Researcher: The target is a DUF6894 domain-containing protein from Alphaproteobacteria, and the binder is a nanobody.

Target sequence: MAQYFLHVHNGTGFTRDEEGQDFADLTAARIGAIDGIRSILSEEVRSGALDLAGQVEVTDAAGHIALTLPFEEAVEIHRRSTTIEESL

Starting nanobody: QLQLVESGGGLVQAGGSLRLSCTASGSVWEMGWFRQGPGKEREFVAYIYVRSGRTYYADSVKGRFTISRDNAKNTLYLQMNSLKSEDTAVYYCAAYASPDSPERVWGKGTRVTVSS

Predicted starting complex, target first:
């Protein structure tokens, strides 16, 4: 178990995680950060927006950055090429 | 199963340069380099997100090491310049296959020795 802090940088600025959370390891913290990003983006989509410019910084209790995770890396966006078949 | 194969380790003089390679056998989301020096814990060196190309470095290697990828060959590189004796370590390639991967996959490592 280790304590990590999941700080958010986005269009409105920086939101510091003052409380932190215990995770089994850094991999678990990474999954937690991905879930957090997906929750943020999901809420934005409900309001008709999608802004992938943000990121999460995962720090340990001493404030050292252990992982930086851009919002765009937490989701896959698929824009498939349109086939030449046309439909009306 | 994803497999990682490193190469490029060796003996080099301080101030010299060396390039490490790591080829992945399958899809990767994030790849990176870690190292373990004598009597030390394994530490992060650099990583890259494959889709965006964004890179991140440990403070101890910034400006000296460059991580990069050849996407066509599914191969990760670490260009190490201005090498110092404290860079002596076994260097490990590591990857996550997807954002949700429950664990990081590790290579067997390649030894780098920097003589003073």
């Amino acid at each position: 178990m280790a304590q990590y802090f999941l700080h958010v940088h986005n269009g409105t600025g920086f939101t510091r995680d003052e409380e932190g959370q215990d995770f089994a390891d850094l991999t678990a913290a990474r999954i937690g950060a991905i879930d957090g990003i997906r929750s943020i983006l999901s809420e934005e989509v409900r309001s008709g927006a999608l802004d992938l410019a943000g990121q999460v910084e995962v720090t340990d209790a001493a404030g050292h950055i252990a992982l930086t995770l851009p919002f765009e890396e937490a989701v896959e966006i698929h824009r498939r090429s349109t086939t030449i078949e046309e439909s009306l | 199963q994803l497999q990682l194969v490193e190469s490029g380790g060796g003996l080099v003089q301080a101030g010299g340069s060396l390039r490490l390679s790591c080829t992945a056998s399958g899809s990767v989301w994030e790849m990176g380099w870690f190292r373990q020096g004598p009597g030390k814990e394994r530490e992060f060196v650099a990583y890259i997100y494959v889709r965006s190309g964004r890179t991140y470095y440990a403070d101890s290697v910034k400006g000296r090491f460059t991580i990069s990828r050849d996407n066509a060959k599914n191969t990760l590189y670490l260009q190490m310049n201005s090498l110092k004796s404290e860079d002596t370590a076994v260097y490990y390639c590591a990857a996550y296959a997807s954002p949700d991967s429950p664990e990081r996959v590790w290579g067997k490592g390649t030894r780098v020795t920097v003589s003073s």

How does it sit?

Modeller: All the structures and binding outcomes here are computed, not measured. Numbering runs sequentially along each chain, with no antibody scheme. Binder Y47, Y49 and Y56 lie along the target strand from L67 to P70. Binder W29, R51, S52 and R54 gather around the target's acidic E72 and E73. The binder loop from Y96 to S101 meets a target helix bearing T27, R30 and R38.

Researcher: Binder Y49 hydrogen-bonds to the backbone of target T68 and rests against L69, P70 and E73. True or false: Y49M would cost some binding.

Modeller: True, a large loss is predicted. The variant has no reliable pose. Methionine keeps some hydrophobic bulk, but probably cannot replace the flat ring and its hydroxyl.

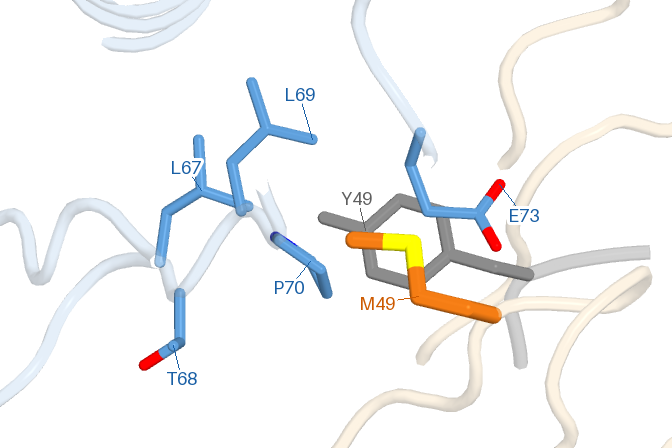
Y49M beside target L67 to P70 and E73, with the old side chain gray, the new one orange and target residues blue. The close-ups each come from a single predicted structure, whose polar contacts are dashed; only those that persist from model to model count as bonds in the text.

Researcher: Binder D100 forms a salt bridge with target R38. Is binding better after D100W, or not?

Modeller: Not. It's predicted to be far worse, with no trustworthy placement. Tryptophan removes the negative charge facing the arginine, which is the likely cost.

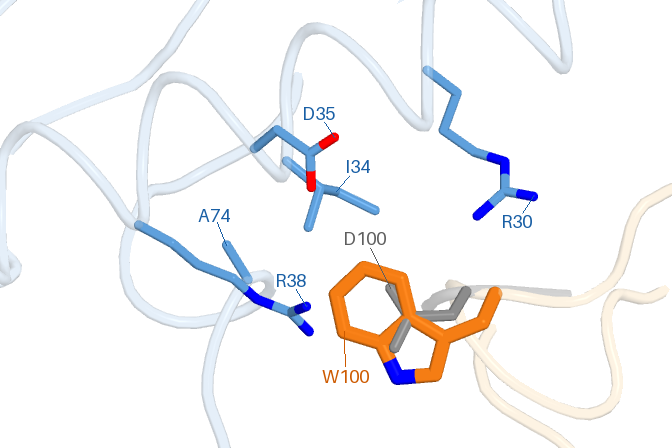
D100W laid onto the earlier design's pose, near target R30, I34 and R38.

Researcher: Binder S101 hydrogen-bonds through its backbone to target R30. Is S101M a stronger or weaker binder than the baseline, our best design so far?

Modeller: Much weaker, as modelled, and its pose is uncertain. A backbone bond could in principle survive the swap, so that contact alone doesn't explain the loss.

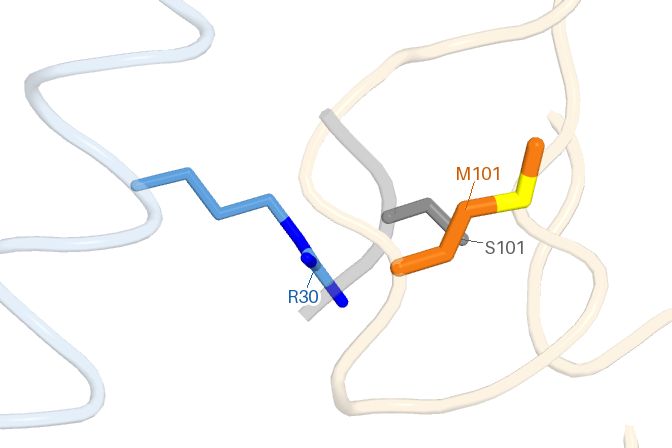
S101M beside target R30.

Researcher: Binder W29 touches target R30, L69 and E73, hydrogen-bonding to both the backbone and side chain of E73. Does W29H make the nanobody stickier?

Modeller: No, about equally sticky in the prediction, so the baseline stays. Histidine still touches E73 and bonds to its side chain. Binder E30 and S98 pick up interactions with target R30, while binder Y47 and S101 lose hydrogen bonds. The gains and losses may cancel.

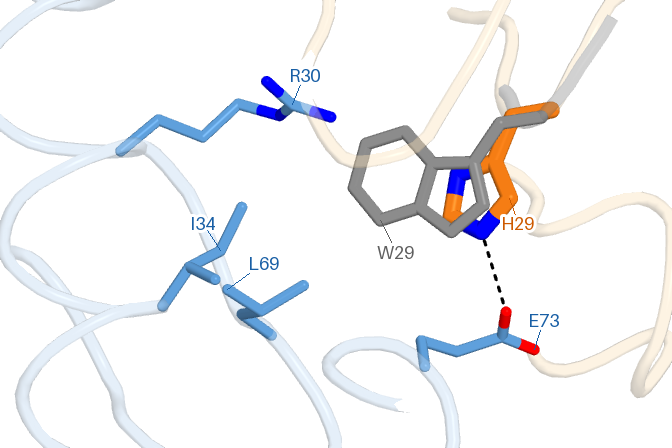
W29H among target R30, I34, L69 and E73.

Researcher: Binder P99 makes a backbone hydrogen bond to target R30. With P99V, is binding tightened or loosened?

Modeller: Tightened, by the look of the prediction, and V99 joins the baseline. Valine keeps that bond and adds packing against target A74 and E76, plausibly the benefit. Binder E30 also gains a salt bridge to target R30, though binder S101 loses its bond there. Binder W29 trades target L69 and its bond to the E73 side chain for contact with V75 and E76.

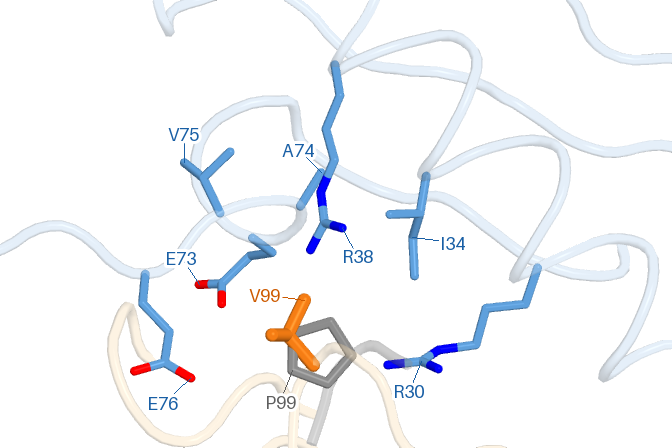
P99V with target R30, A74 and E76.

Researcher: In this baseline, binder R51 hydrogen-bonds to the backbone of target V75. True or false: R51Y would cost binding.

Modeller: True, computed binding falls sharply, and no dependable pose emerges. Arginine's reach and positive charge probably suit this acidic stretch better than a rigid, neutral ring.

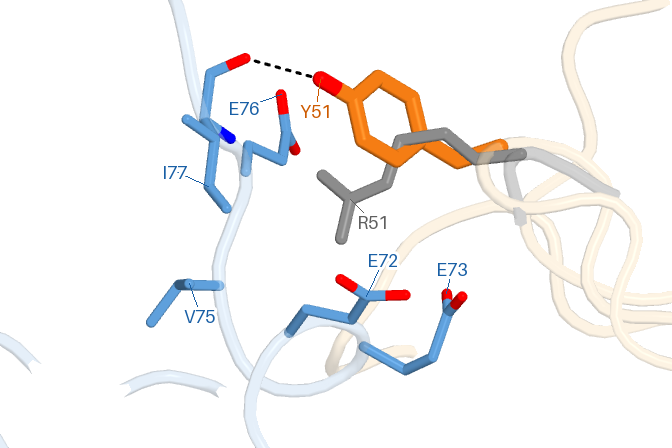
R51Y near target E72, E73, V75 and E76.

Researcher: Binder Y49 still bonds to the target's T68 backbone and covers L69, P70 and E73. Is binding better after Y49E, or not?

Modeller: Not. It's expected to be far worse. The new contacts are uncertain, but glutamate removes the ring and would likely put a negative charge beside target E73.

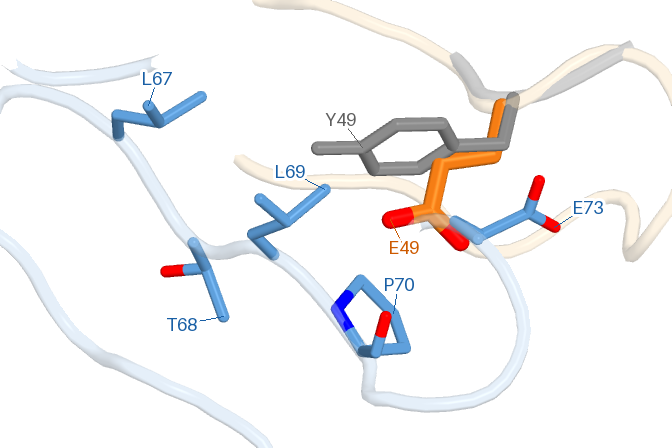
Y49E laid onto the earlier design's pose, beside target L67 to P70 and E73.

Researcher: D100R reverses the charge of the binder aspartate paired with target R38. Is that variant stronger or weaker than the baseline?

Modeller: Far weaker, by prediction, and it can't be placed with confidence. Two arginines would tend to repel. Together with the tryptophan result, this suggests the salt bridge matters.

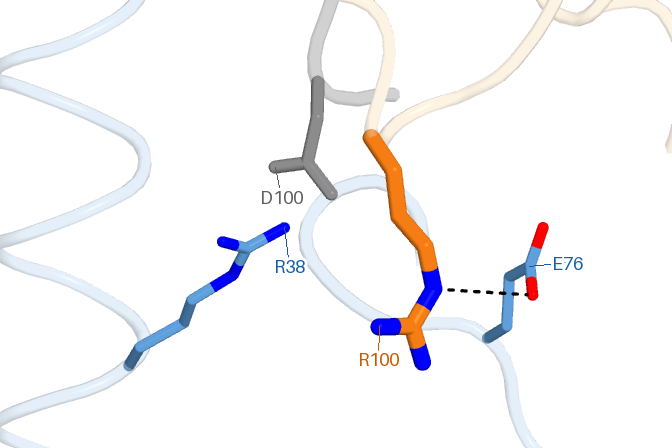
D100R with target R38 and E76.

Researcher: Binder Y56 leans on target T68. Does Y56I make the nanobody stickier?

Modeller: No, it's modelled as less sticky. Isoleucine still touches T68, but binder Y47 loses its hydrogen bond to that residue's backbone. The broad ring may help seat this face on the strand.

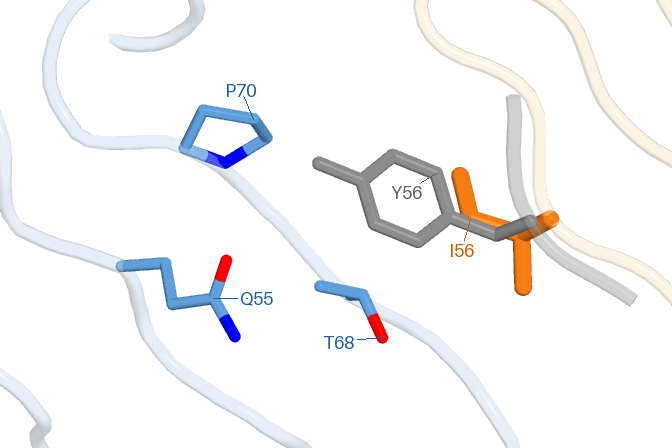
Y56I beside target Q55, T68 and P70.

Researcher: Y49H puts a different ring where the binder's tyrosine meets target T68 to P70 and E73. Is binding tightened or loosened?

Modeller: Greatly loosened, going by the prediction, with no convincing pose. Histidine is shorter and more polar, so it may be unable to reach the backbone while covering the same surface.

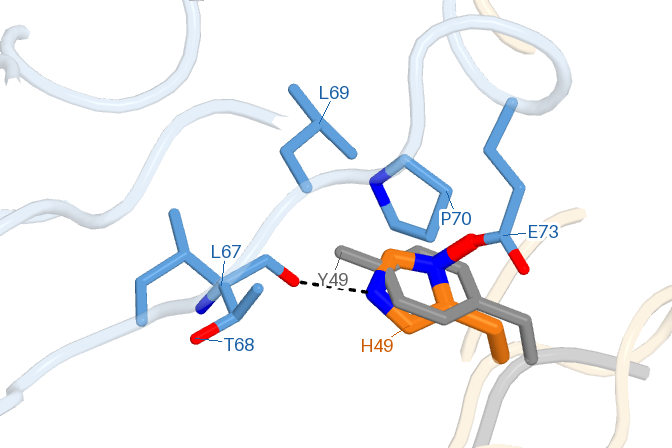
Y49H alongside target L67 to P70 and E73.

Researcher: Binder Y96 hydrogen-bonds to target T27 and lies against T27 and R30. True or false: Y96E would cost binding.

Modeller: True, the predicted loss is large and the pose unresolved. An acid near target R30 might look attractive, but it apparently cannot make up for tyrosine's packing and hydrogen bond.

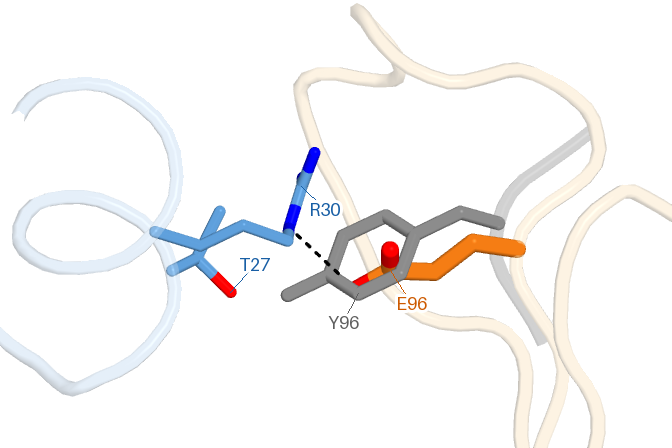
Y96E with target T27 and R30.

Researcher: Binder R104 only grazes target L26 and T27. Is binding better after R104Q, or not?

Modeller: Better, yes, as computed, so the baseline now carries P99V and R104Q. Glutamine makes equally little contact. Elsewhere, binder F44, Y49 and R54 gain packing against target I65, T68 and E72 respectively, while binder Y47 loses its bond to the T68 backbone. The nanobody may settle differently, but the local contacts don't explain the gain.

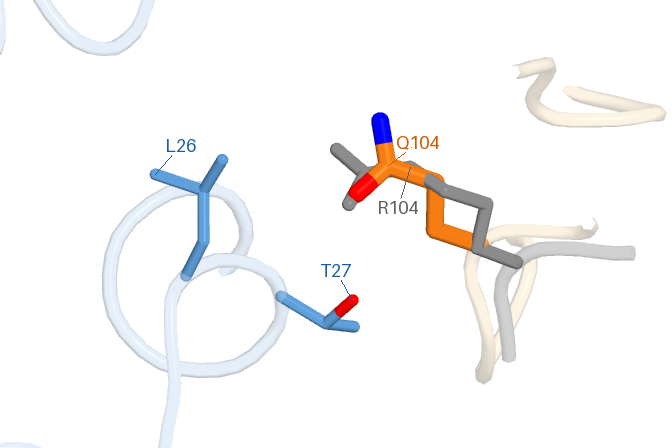
R104Q near target L26 and T27.

Researcher: Binder V99 now touches target A74 and keeps its backbone bond to R30. Is V99E a stronger or weaker binder than the baseline?

Modeller: Much weaker in the prediction. Glutamate keeps both contacts and even adds a salt bridge to target R38. However, binder W29 loses its bond to the target's E73 backbone and its packing against E73 and E76. That disruption seems to outweigh the new charge pair.

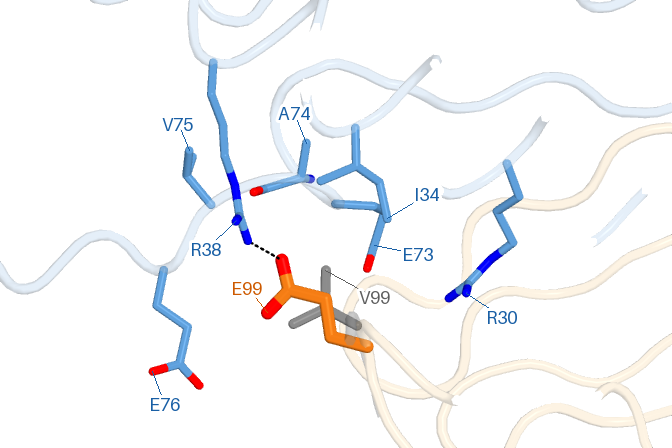
V99E among target R30, R38, E73 and A74.

Researcher: Binder S52 hydrogen-bonds to target E73 through both its backbone and its hydroxyl. Does S52V make the nanobody stickier?

Modeller: No, less sticky, as predicted. Valine touches target E72 but makes neither bond. Binder W29 switches its bond from the E73 backbone to the side chain, and binder E30 ends up near that like-charged carboxylate. A small hydrogen-bond donor appears to fit better.

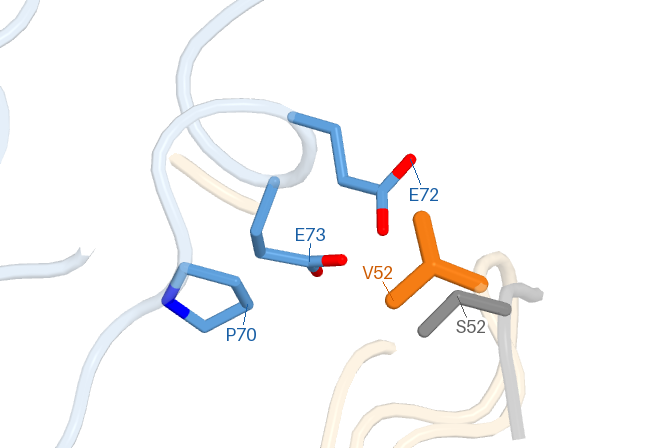
S52V beside target P70, E72 and E73.

Researcher: Binder W29 currently bonds to the target's E73 backbone and contacts E73, V75 and E76. With W29Y, is binding tightened or loosened?

Modeller: Loosened, by the look of the modelling. Tyrosine keeps the E73 contacts and adds a bond to its side chain, but gives up V75 and E76. Binder V99 also loses contact with target A74, which may contribute.

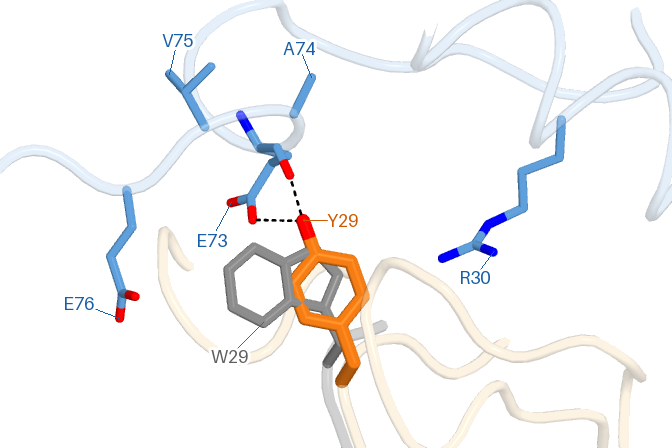
W29Y with target R30 and E73 to E76.

Researcher: This step applies W29H to the baseline carrying V99 and Q104, replacing that same tryptophan against target E73, V75 and E76. True or false: it would cost binding.

Modeller: False; it gains predicted binding and becomes the baseline. Histidine touches target E73 and bonds to both its backbone and side chain, and binder R51 gains packing there too. Tyrosine makes the same bonds, so histidine's advantage may be its compactness, leaving binder V99 against target A74. In the starting design this swap is neutral and lacks the backbone bond, so its value seems to depend on the other swaps.

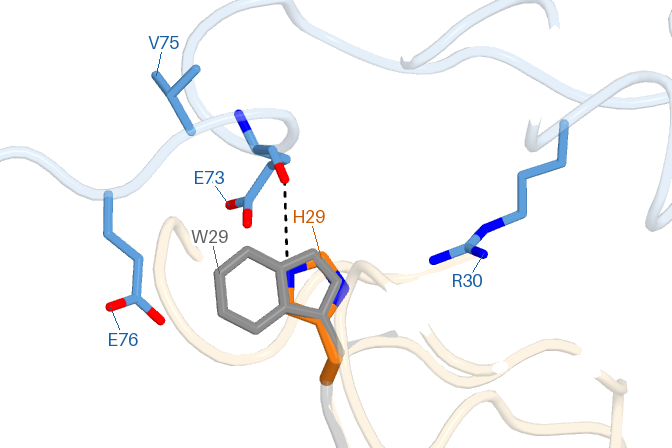
W29H with target R30, E73, V75 and E76.

Researcher: Binder Y49 now lies against target T68, L69, P70 and E73, still bonding to the T68 backbone. Is binding better after Y49T, or not?

Modeller: Not. It's computed to be far worse, without a credible pose. Threonine offers a hydroxyl, but probably on too short a side chain, and it has no ring to pack.

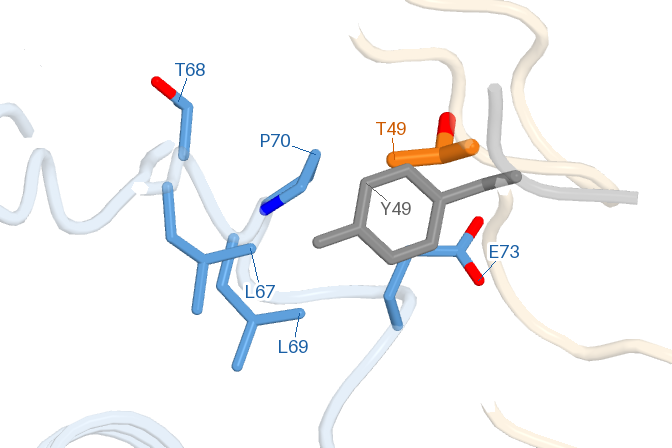
Y49T next to target L67 to P70 and E73.

Researcher: Which design comes out best overall?

Modeller: The one carrying W29H, P99V and R104Q. It is predicted to bind far better than the start, with a confidently modelled interface.

Final nanobody: QLQLVESGGGLVQAGGSLRLSCTASGSVHEMGWFRQGPGKEREFVAYIYVRSGRTYYADSVKGRFTISRDNAKNTLYLQMNSLKSEDTAVYYCAAYASVDSPEQVWGKGTRVTVSS

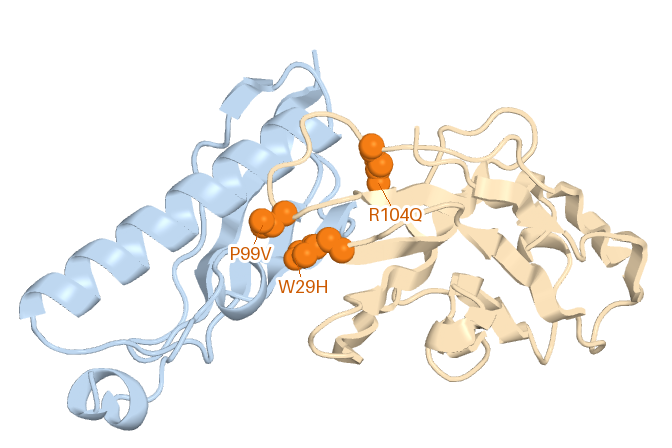
The whole final complex, with the target pale blue, the binder pale orange and the side chains that differ from the start as orange spheres.

Researcher: What does this target want from a binder?

Modeller: Along the target strand from T68 to P70, the predictions favor tyrosines at binder 49 and 56. Position 49 seems to need ring and hydroxyl together, since methionine, glutamate, histidine and threonine all fare far worse.

Around target E72, E73 and V75, they favor hydrogen-bond donors: serine at binder 52, arginine at 51 and, with V99 and Q104 present, histidine at 29. They disfavor valine at 52 and tyrosine at 29 or 51.

At the target helix, they favor binder Y96 against T27 and R30, and binder D100 opposite R38. Valine suits binder 99, where it reaches target A74, and neutral glutamine is preferred to arginine at the binder's peripheral position 104. The predictions argue against removing the acid at binder 100, and against adding one at 96 or 99 merely because a target arginine is close.